Client: The target is a bacterial NifU C-terminal domain protein of the NIF iron-sulfur cluster assembly system.

Its sequence: MLVKEEVEKGIALIRPYLQADGGDIELDSVDEAGKVYVKLKGACGSCPMAIYTLKMGVEEQLKDMFPEVTEVVAV

The starting antibody Fv: VH: QITLKESGPTLVKPTQTLTLTCTFSGFSLSEIGVYGSWIRQPPGKALEWLASIAPSGLIRNNPSLKSRLTVTKDTSKNQVVLTMTNMDPVDTATYYCARVPRLSRFGPRIMIWGQGTLVTVSS VL: DIQMTQSPSSLSTSVGDRVTITCRASQDIYNTLAWYQQKPGKAPKLLIYAADRLQSGVASRFSGSGSGTDFTFTISSLQPEDVATYFCQQSFDYPFTFGQGTKLEIK

This is the structural model for those sequences.
């Protein structure tokens, strides 16, 4: 089962990489199905690449850190 | 300063197994946000991505070569190892290792490559 | 797999000339395209990323444009040291794929 506080630590490790490119990310919530809800901020939140950033970067990294993660969804 | 160096045989006979090692310096393979990757280039032809391995050990393989490729890593030696079975003359290529970022809003861009090692498959 | 079709396959032109190379993706890749320069016996060097962004330390005569499926790489004024093979790479989805390359020579 995902624990929001542990996922928040994972998000904190991801943020510097996105901030270096002018974007950012915030954790919104986690659910019992293993979905992680996030808000993409800055340049990430306003560009067509938001889906790419979520899927190819953030989702893969969170799945590496937390095997229980099934999907990362932008809100 | 980050550097990558490929090592292994330069001549392999058909049907043999190729093993190449990439050694990273100035960077730890346990760092999140990057893949260790293998890419090859047959003489005069396009580059072909072979495989990438994440810090966790998760692997992504080129589907066309999936049954022939194994990629492992040894974090203590800061090495990534490519094993490729049943070598054929068409596999003659320069093999590169690369450090590929995965946490970038611009998509992966390959800034850091090894110098490459030519592997010839010939009887 | 996303196919990258690059043209021309070779080009011979003069110092000072404008060079244009194109790359077409078999599906929409948005702007996830990079351009590399490769000299004989050397690893590729990244020039352009995200279709139009110049990599740090790369001369300003190199530029890129395009989005979706059609992309263009330009050298505004060819220099002798630009003799190389140039190729594009998509980074939208696995497997990451490369164009066949354009061999650039000086007359």
């Amino acid at each position: 089962m995902l624990v929001k506080e542990e996922v928040e630590k994972g998000i904190a490790l991801i943020r510097p990489y996105l901030q270096a490119d002018g974007g950012d990310i915030e954790l919104d919530s986690v659910d019992e199905a293993g979905k992680v809800y996030v808000k993409l901020k800055g340049a990430c939140g306003s560009c067509p690449m938001a889906i790419y950033t979520l899927k190819m970067g953030v989702e893969e990294q969170l799945k590496d850190m937390f095997p229980e993660v099934t999907e990362v969804v932008a809100v | 300063q980050i550097t990558l160096k490929e090592s292994g045989p330069t001549l392999v006979k058909p049907t043999q197994t190729l093993t190449l090692t990439c050694t990273f310096s100035g960077f730890s393979l346990s760092e999140i946000g990057v893949y260790g990757s293998w890419i090859r280039q047959p003489p005069g032809k396009a580059l072909e991505w072979l495989a990438s391995i994440a810090p966790s050990g998760l692997i992504r393989n080129n589907p066309s070569l999936k049954s022939r490729l194994t990629v492992t890593k040894d974090t203590s030696k800061n090495q990534v190892v490519l094993t490729m079975t049943n070598m054929d003359p068409v596999d003659t290529a320069t093999y590169y290792c690369a450090r590929v970022p995965r946490l970038s809003r611009f998509g992966p861009r390959i800034m850091i490559w090894g110098q490459g090692t030519l592997v010839t498959v010939s009887s | 797999d996303i196919q990258m079709t690059q043209s021309p396959s070779s080009l011979s032109t003069s110092v000072g000339d404008r060079v244009t190379i194109t790359c077409r993706a078999s599906q929409d890749i948005y702007n996830t395209l990079a351009w590399y320069q490769q000299k004989p016996g050397k690893a590729p060097k990244l020039l352009i990323y995200a279709a139009d962004r110049l990599q740090s330390g790369v001369a300003s005569r190199f530029s890129g444009s395009g989005s979706g499926t059609d992309f263009t790489f330009t050298i505004s004024s060819l220099q002798p040291e630009d003799v190389a093979t140039y190729f594009c790479q998509q980074s939208f989805d696995y497997p990451f794929t490369f164009g066949q390359g354009t061999k650039l020579e000086i007359k």

What is the site like?

Consultant: It is mostly helical, mixing hydrophobic and acidic side chains. All structures and binding changes here are computed predictions rather than observations. Binder residues are marked HC (heavy chain) or LC (light chain), unmarked residues are the target's, and each chain is numbered sequentially.

Client: What's the verdict on the first round, HC L58F, HC R105P and LC F92Y?

Consultant: Favourable: predicted binding improves, so all three are kept. HC Pro105 gives up arginine's hydrogen bonds to Asp21 but adds a nonpolar contact with Leu18. HC Phe58 rests against Glu60, while LC Tyr92 loses phenylalanine's packing on Tyr52. No single edit can claim the credit.

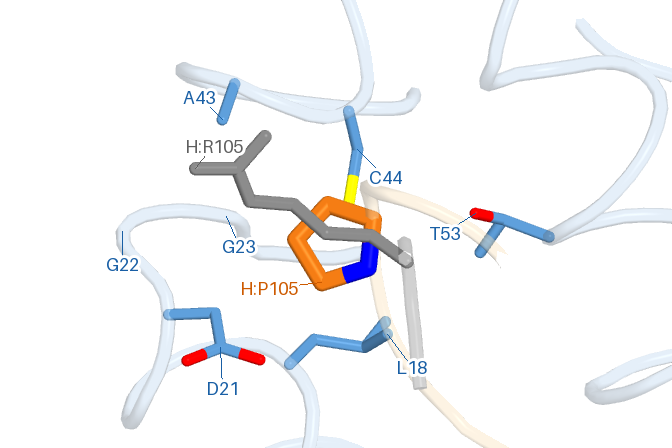
HC R105P near Leu18, Asp21 and Cys44, with the old side chain gray, the new one orange and target residues blue. Each close-up shows one of several predicted models, with close polar atoms joined by dashes; the discussion ignores those that don't recur across predictions.

Client: Do HC R102L and HC G107R make this binder stickier?

Consultant: No, it is predicted to be far less sticky than the best design so far. Leucine cannot replace HC Arg102's salt bridge to Glu60 or hydrogen bond to Gln61, but the variant's placement is too uncertain to establish a cause.

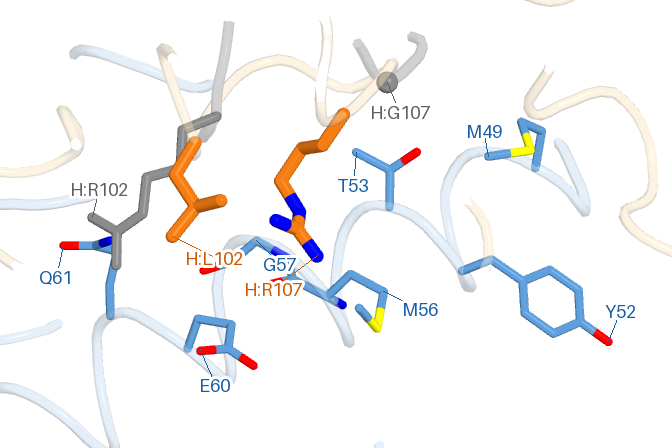
HC R102L and HC G107R near Tyr52, Glu60 and Gln61.

Client: With HC R60Y and LC T32S, would you call the binder stronger or weaker?

Consultant: Stronger, by prediction, and both carry forward. HC Tyr60 trades a salt bridge with Glu60 for packing against Met56 and Glu60, while HC Tyr35 gains Tyr52 and Met56. LC Ser32 loses threonine's Met49 contact. Covering hydrophobic Met56 may outweigh the lost charge pair.

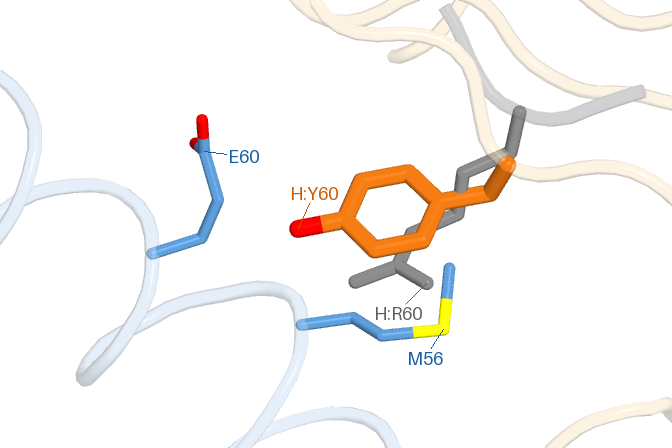
HC R60Y beside Met56 and Glu60.

Client: Gain, loss or no change from HC Y60R and LC S91W?

Consultant: A large predicted loss. The Glu60 salt bridge returns, but HC positions 60 and 35 stop packing against Met56. LC Trp91, despite its bulk, only grazes Tyr52, as serine does.

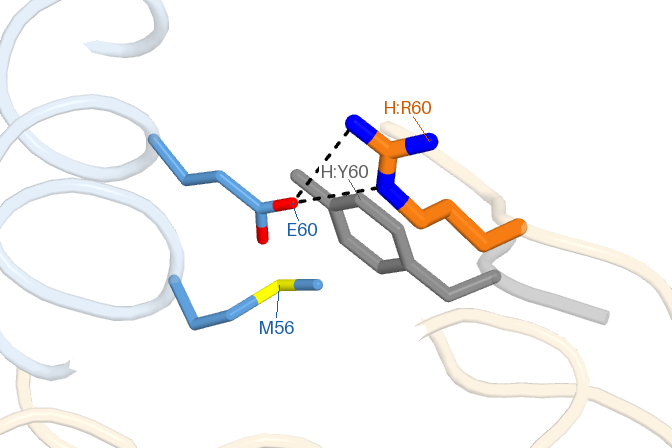
HC Y60R beside Met56 and Glu60.

Client: What's the verdict on HC L103W and LC Y94L?

Consultant: Neutral. Predicted binding is about unchanged, so neither is kept. HC Trp103 retains leucine's contacts with Ile14, Tyr17, Gly57 and Val58, adding Leu18 and Gln61. LC Leu94 keeps Met56 and adds Tyr52. More contact need not mean improvement.

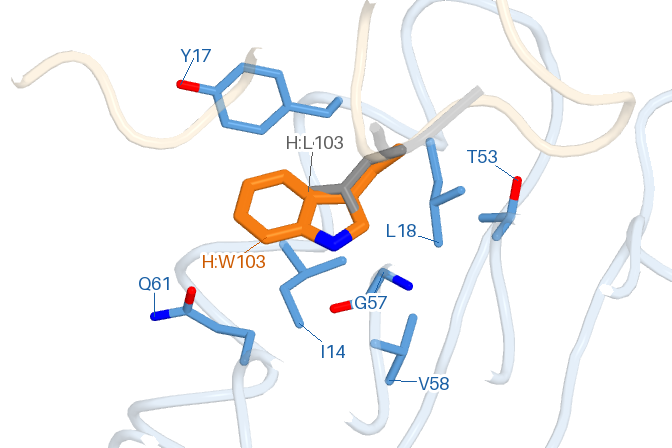
HC L103W among Ile14, Tyr17, Leu18 and Val58.

Client: Do HC P108V and LC D93V make it stickier?

Consultant: No, much less sticky in the model. HC Pro108 lies against Tyr52 and LC Asp93 against Ile51, whereas neither valine holds a lasting contact. LC Tyr92 also loses a backbone hydrogen bond with Tyr52, suggesting that loop shape matters.

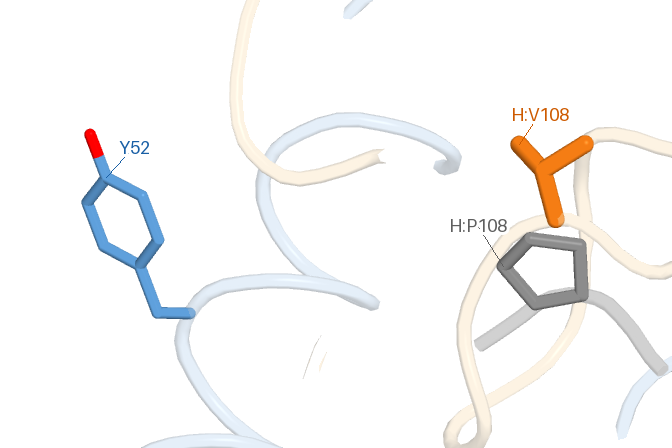
HC P108V beside Tyr52.

Client: Stronger or weaker with HC Y60F and LC R53G?

Consultant: Far weaker, as computed. The edits remove a hydroxyl near Met56 and Glu60 and a positive charge near Asp21. With no reliable placement for the variant, contacts cannot explain the drop.

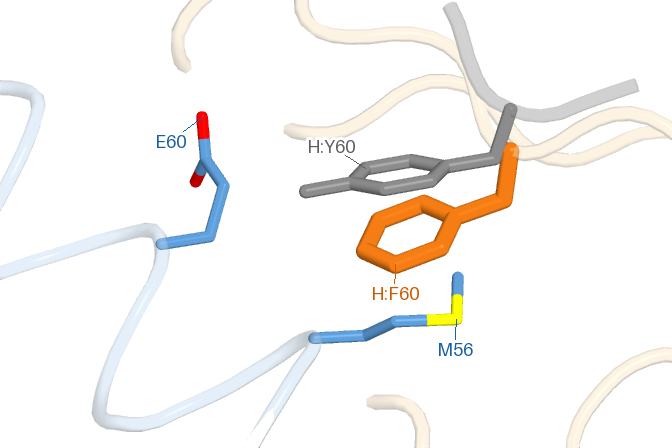
HC Y60F near Met56 and Glu60, with the variant laid onto the earlier pose.

Client: Gain, loss or no change from HC P101F, HC L103F and LC D93W?

Consultant: A steep predicted loss. HC Phe103 keeps leucine's partners, but HC Phe101 exchanges a backbone hydrogen bond to Tyr52 for contact with Tyr17. LC Trp93 leaves Ile51 for Met49 and Tyr52. The added bulk may disturb HC Tyr35, which loses its Tyr52 and Met56 packing.

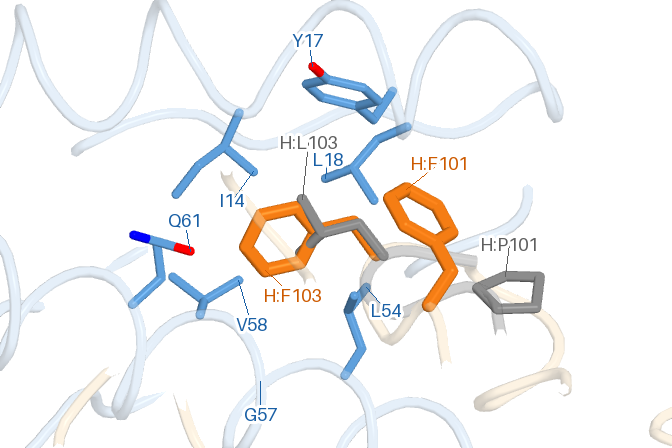
HC L103F and HC P101F near Ile14, Tyr17 and Gln61.

Client: What's the verdict on LC S32I and LC Y94W?

Consultant: Unfavourable, with much weaker predicted binding. LC Ile32 reaches Tyr52, whereas serine just brushes Ala50, and LC Trp94 swaps Met56 packing for a hydrogen bond to Glu60. The binder shifts, perhaps to accommodate the larger residues.

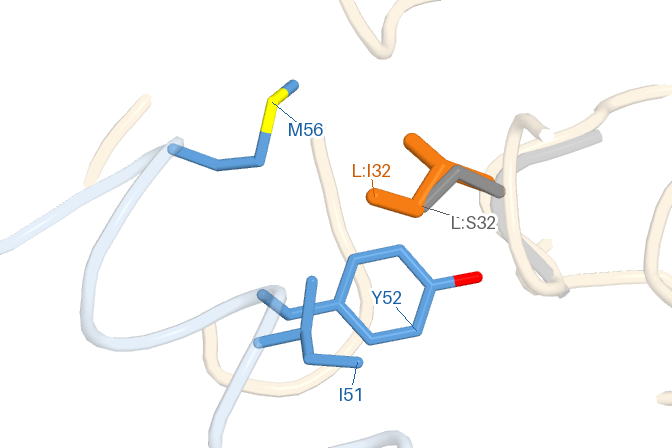
LC S32I near Ile51 and Tyr52, with the old binder laid onto the new pose.

Client: Do HC R102W and HC P105N make it stickier?

Consultant: No, less sticky, by prediction. HC Asn105 adds hydrogen bonds to Asp21 and the Leu18 backbone, where proline packs. HC Trp102 lies against Met56 and Gly57 without arginine's bonds to Glu60 and Gln61, which may be the greater cost.

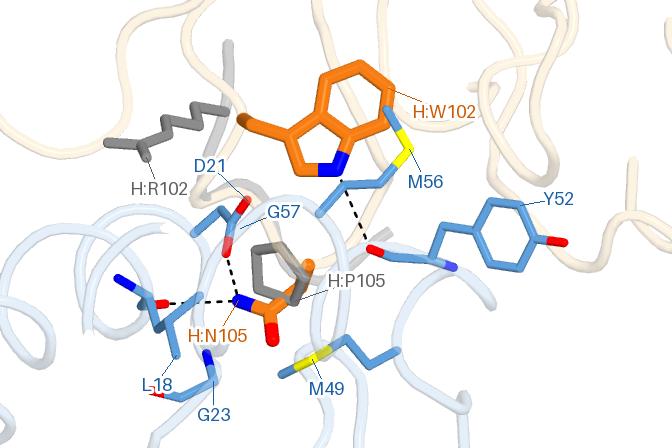
HC P105N and HC R102W near Leu18, Asp21 and Met56.

Client: Would HC Y35E with HC F58M give a stronger or weaker binder?

Consultant: Stronger in the model, and both join the best design so far. HC Glu35 replaces tyrosine's contacts with Tyr52 and Met56 by a hydrogen bond to Tyr52, whose hydroxyl suits a carboxylate. Flexible HC Met58 settles against Glu60, which phenylalanine by now only skims. Either edit could be responsible.

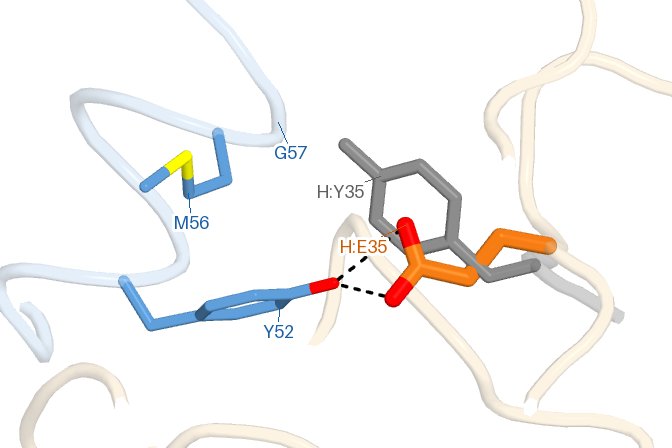
HC Y35E beside Tyr52 and Met56.

Client: Gain, loss or no change from HC R102L, HC F106Y and LC S91L?

Consultant: A large computed loss. HC Tyr106 adds Ala43, but both new leucines hardly reach the target. Losing HC Arg102's bonds to Glu60, Gln61 and the Met56 backbone probably hurts, and HC Glu35's hydrogen bond goes too.

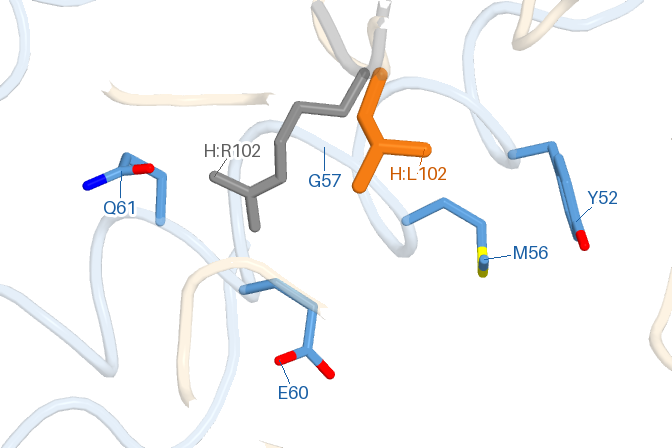
HC R102L near Met56, Glu60 and Gln61.

Client: What's the verdict on HC Y60R and HC R102L?

Consultant: Unfavourable: expected binding falls sharply. HC Arg60 touches Met56 as tyrosine does, and HC Leu102 touches only Met56. Neither pairs with Glu60, so an arginine elsewhere apparently cannot stand in for HC Arg102.

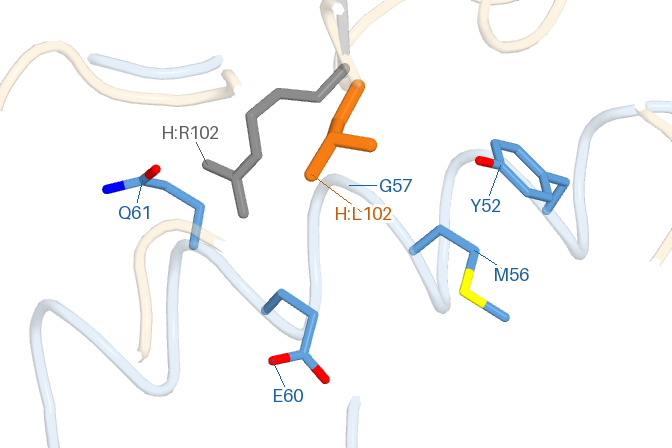
HC R102L near Met56, Gly57 and Glu60.

Client: Do HC P105I and LC D93S make it stickier?

Consultant: No, far less sticky, as modelled. HC Ile105 keeps proline's packing but loses the backbone hydrogen bond with Ala50, and LC Ser93 lets go of Ile51. The binder moves, and HC Arg102's salt bridge breaks. Proline's rigidity may help hold the loop in place.

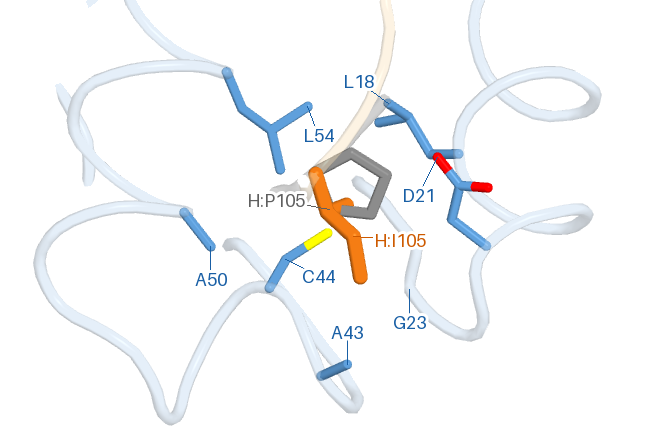
HC P105I near Leu18, Asp21 and Ala50.

Client: Stronger or weaker with HC S56R and HC F106S?

Consultant: Much weaker, by prediction. HC Arg56 stays on Asp64 but lacks serine's hydrogen bond to Glu60, and HC Ser106 replaces ring packing on Asp21 with hydrogen bonds. The binder shifts, and the contacts lost by HC Glu35, HC Met58 and HC Tyr60 may outweigh the new ones.

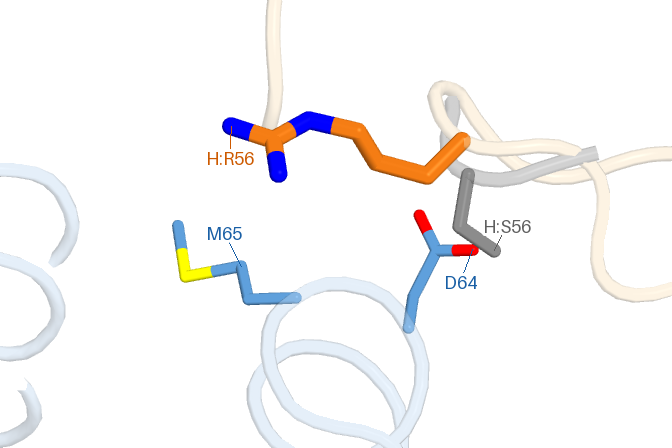
HC S56R near Asp64 and Met65, with the old binder laid onto the new pose.

Client: Gain, loss or no change from HC S56R, HC R102L and LC S32D?

Consultant: A large predicted loss. HC Arg56 forms a salt bridge with Asp64, and HC Leu102 packs broadly, including against Tyr52 and Met56, yet both forfeit polar bonds to Glu60, a plausible cause. LC Asp32, like serine, merely brushes Ala50.

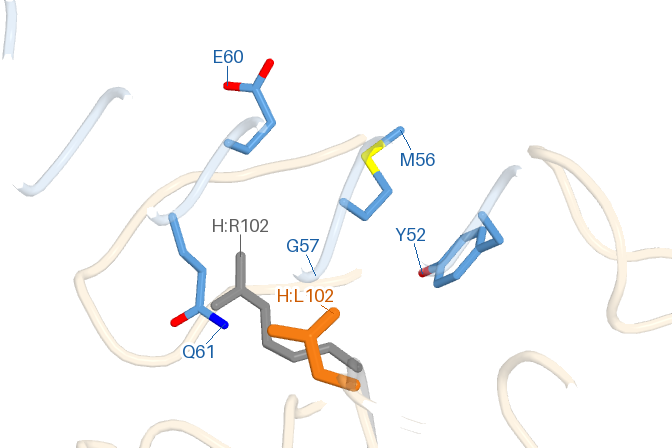
HC R102L near Tyr52, Met56 and Glu60.

Client: What's the verdict on HC Y60R, HC P105R and LC S32T?

Consultant: Unfavourable, with far weaker computed binding. These restore starting residues: HC Arg60 leaves Met56 for Glu60, HC Arg105 holds Asp21 but loses Leu18, Cys44 and Ala50, and LC Thr32 finds no stable partner. The binder shifts, suggesting that the replaced residues help position it.

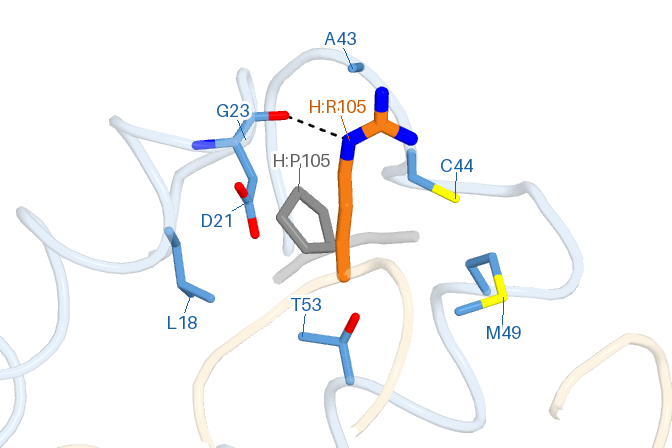
HC P105R near Leu18, Asp21 and Cys44.

Client: Do HC E31N and LC Y92V make it stickier?

Consultant: No, it is expected to be much less sticky. HC Asn31 sits more closely against Tyr17, but LC Val92 loses tyrosine's packing on Ala50 and Ile51 and the backbone hydrogen bonds with Ile51 and Tyr52. The ring may support that backbone pairing.

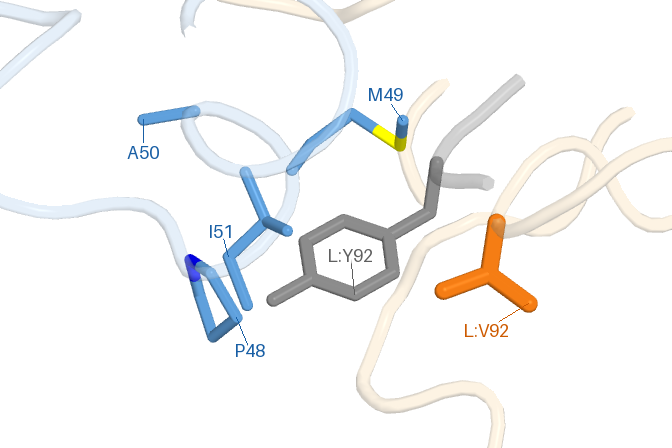
LC Y92V near Met49, Ala50 and Ile51.

Client: Which design is best overall?

Consultant: The one with HC Y35E, L58M, R60Y and R105P, plus LC T32S and F92Y. It is predicted to bind far better than the start, with a confidently modelled interface.

Its sequence: VH: QITLKESGPTLVKPTQTLTLTCTFSGFSLSEIGVEGSWIRQPPGKALEWLASIAPSGMIYNNPSLKSRLTVTKDTSKNQVVLTMTNMDPVDTATYYCARVPRLSPFGPRIMIWGQGTLVTVSS VL: DIQMTQSPSSLSTSVGDRVTITCRASQDIYNSLAWYQQKPGKAPKLLIYAADRLQSGVASRFSGSGSGTDFTFTISSLQPEDVATYFCQQSYDYPFTFGQGTKLEIK

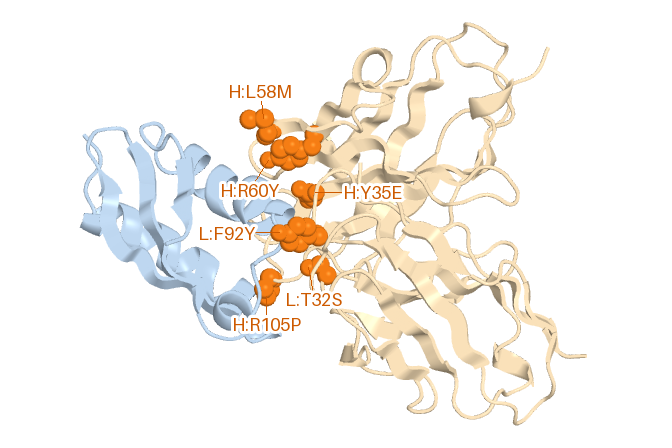
The final complex, target pale blue and binder pale orange, with side chains that differ from the start as orange spheres.

Client: What does this target want from a binder?

Consultant: The predictions favour an interface centred on the third HC binding loop. HC Arg102 supplies charge and hydrogen bonds for Glu60 and Gln61, and hydrophobic HC Leu103 covers Ile14, Tyr17 and Val58, where tryptophan also seems tolerated. Rigid HC Pro105 meets Leu18, HC Pro108 meets Tyr52, and HC Ser104, HC Phe106 and HC Arg109 surround Asp21.

Around that loop, they favour a hydrogen-bond acceptor at HC 35 for Tyr52, tyrosine at HC 60 over Met56, and small, polar HC Ser56 with flexible HC Met58 beside Glu60. LC Tyr92 and LC Asp93 hold the stretch around Ile51.

They argue against replacing HC Arg102 with a hydrophobic residue, putting arginine at HC 56, 60 or 105 just because acids lie nearby, and adding bulk at LC 32 or 91. Every round combines edits, so these single-position preferences remain inferences.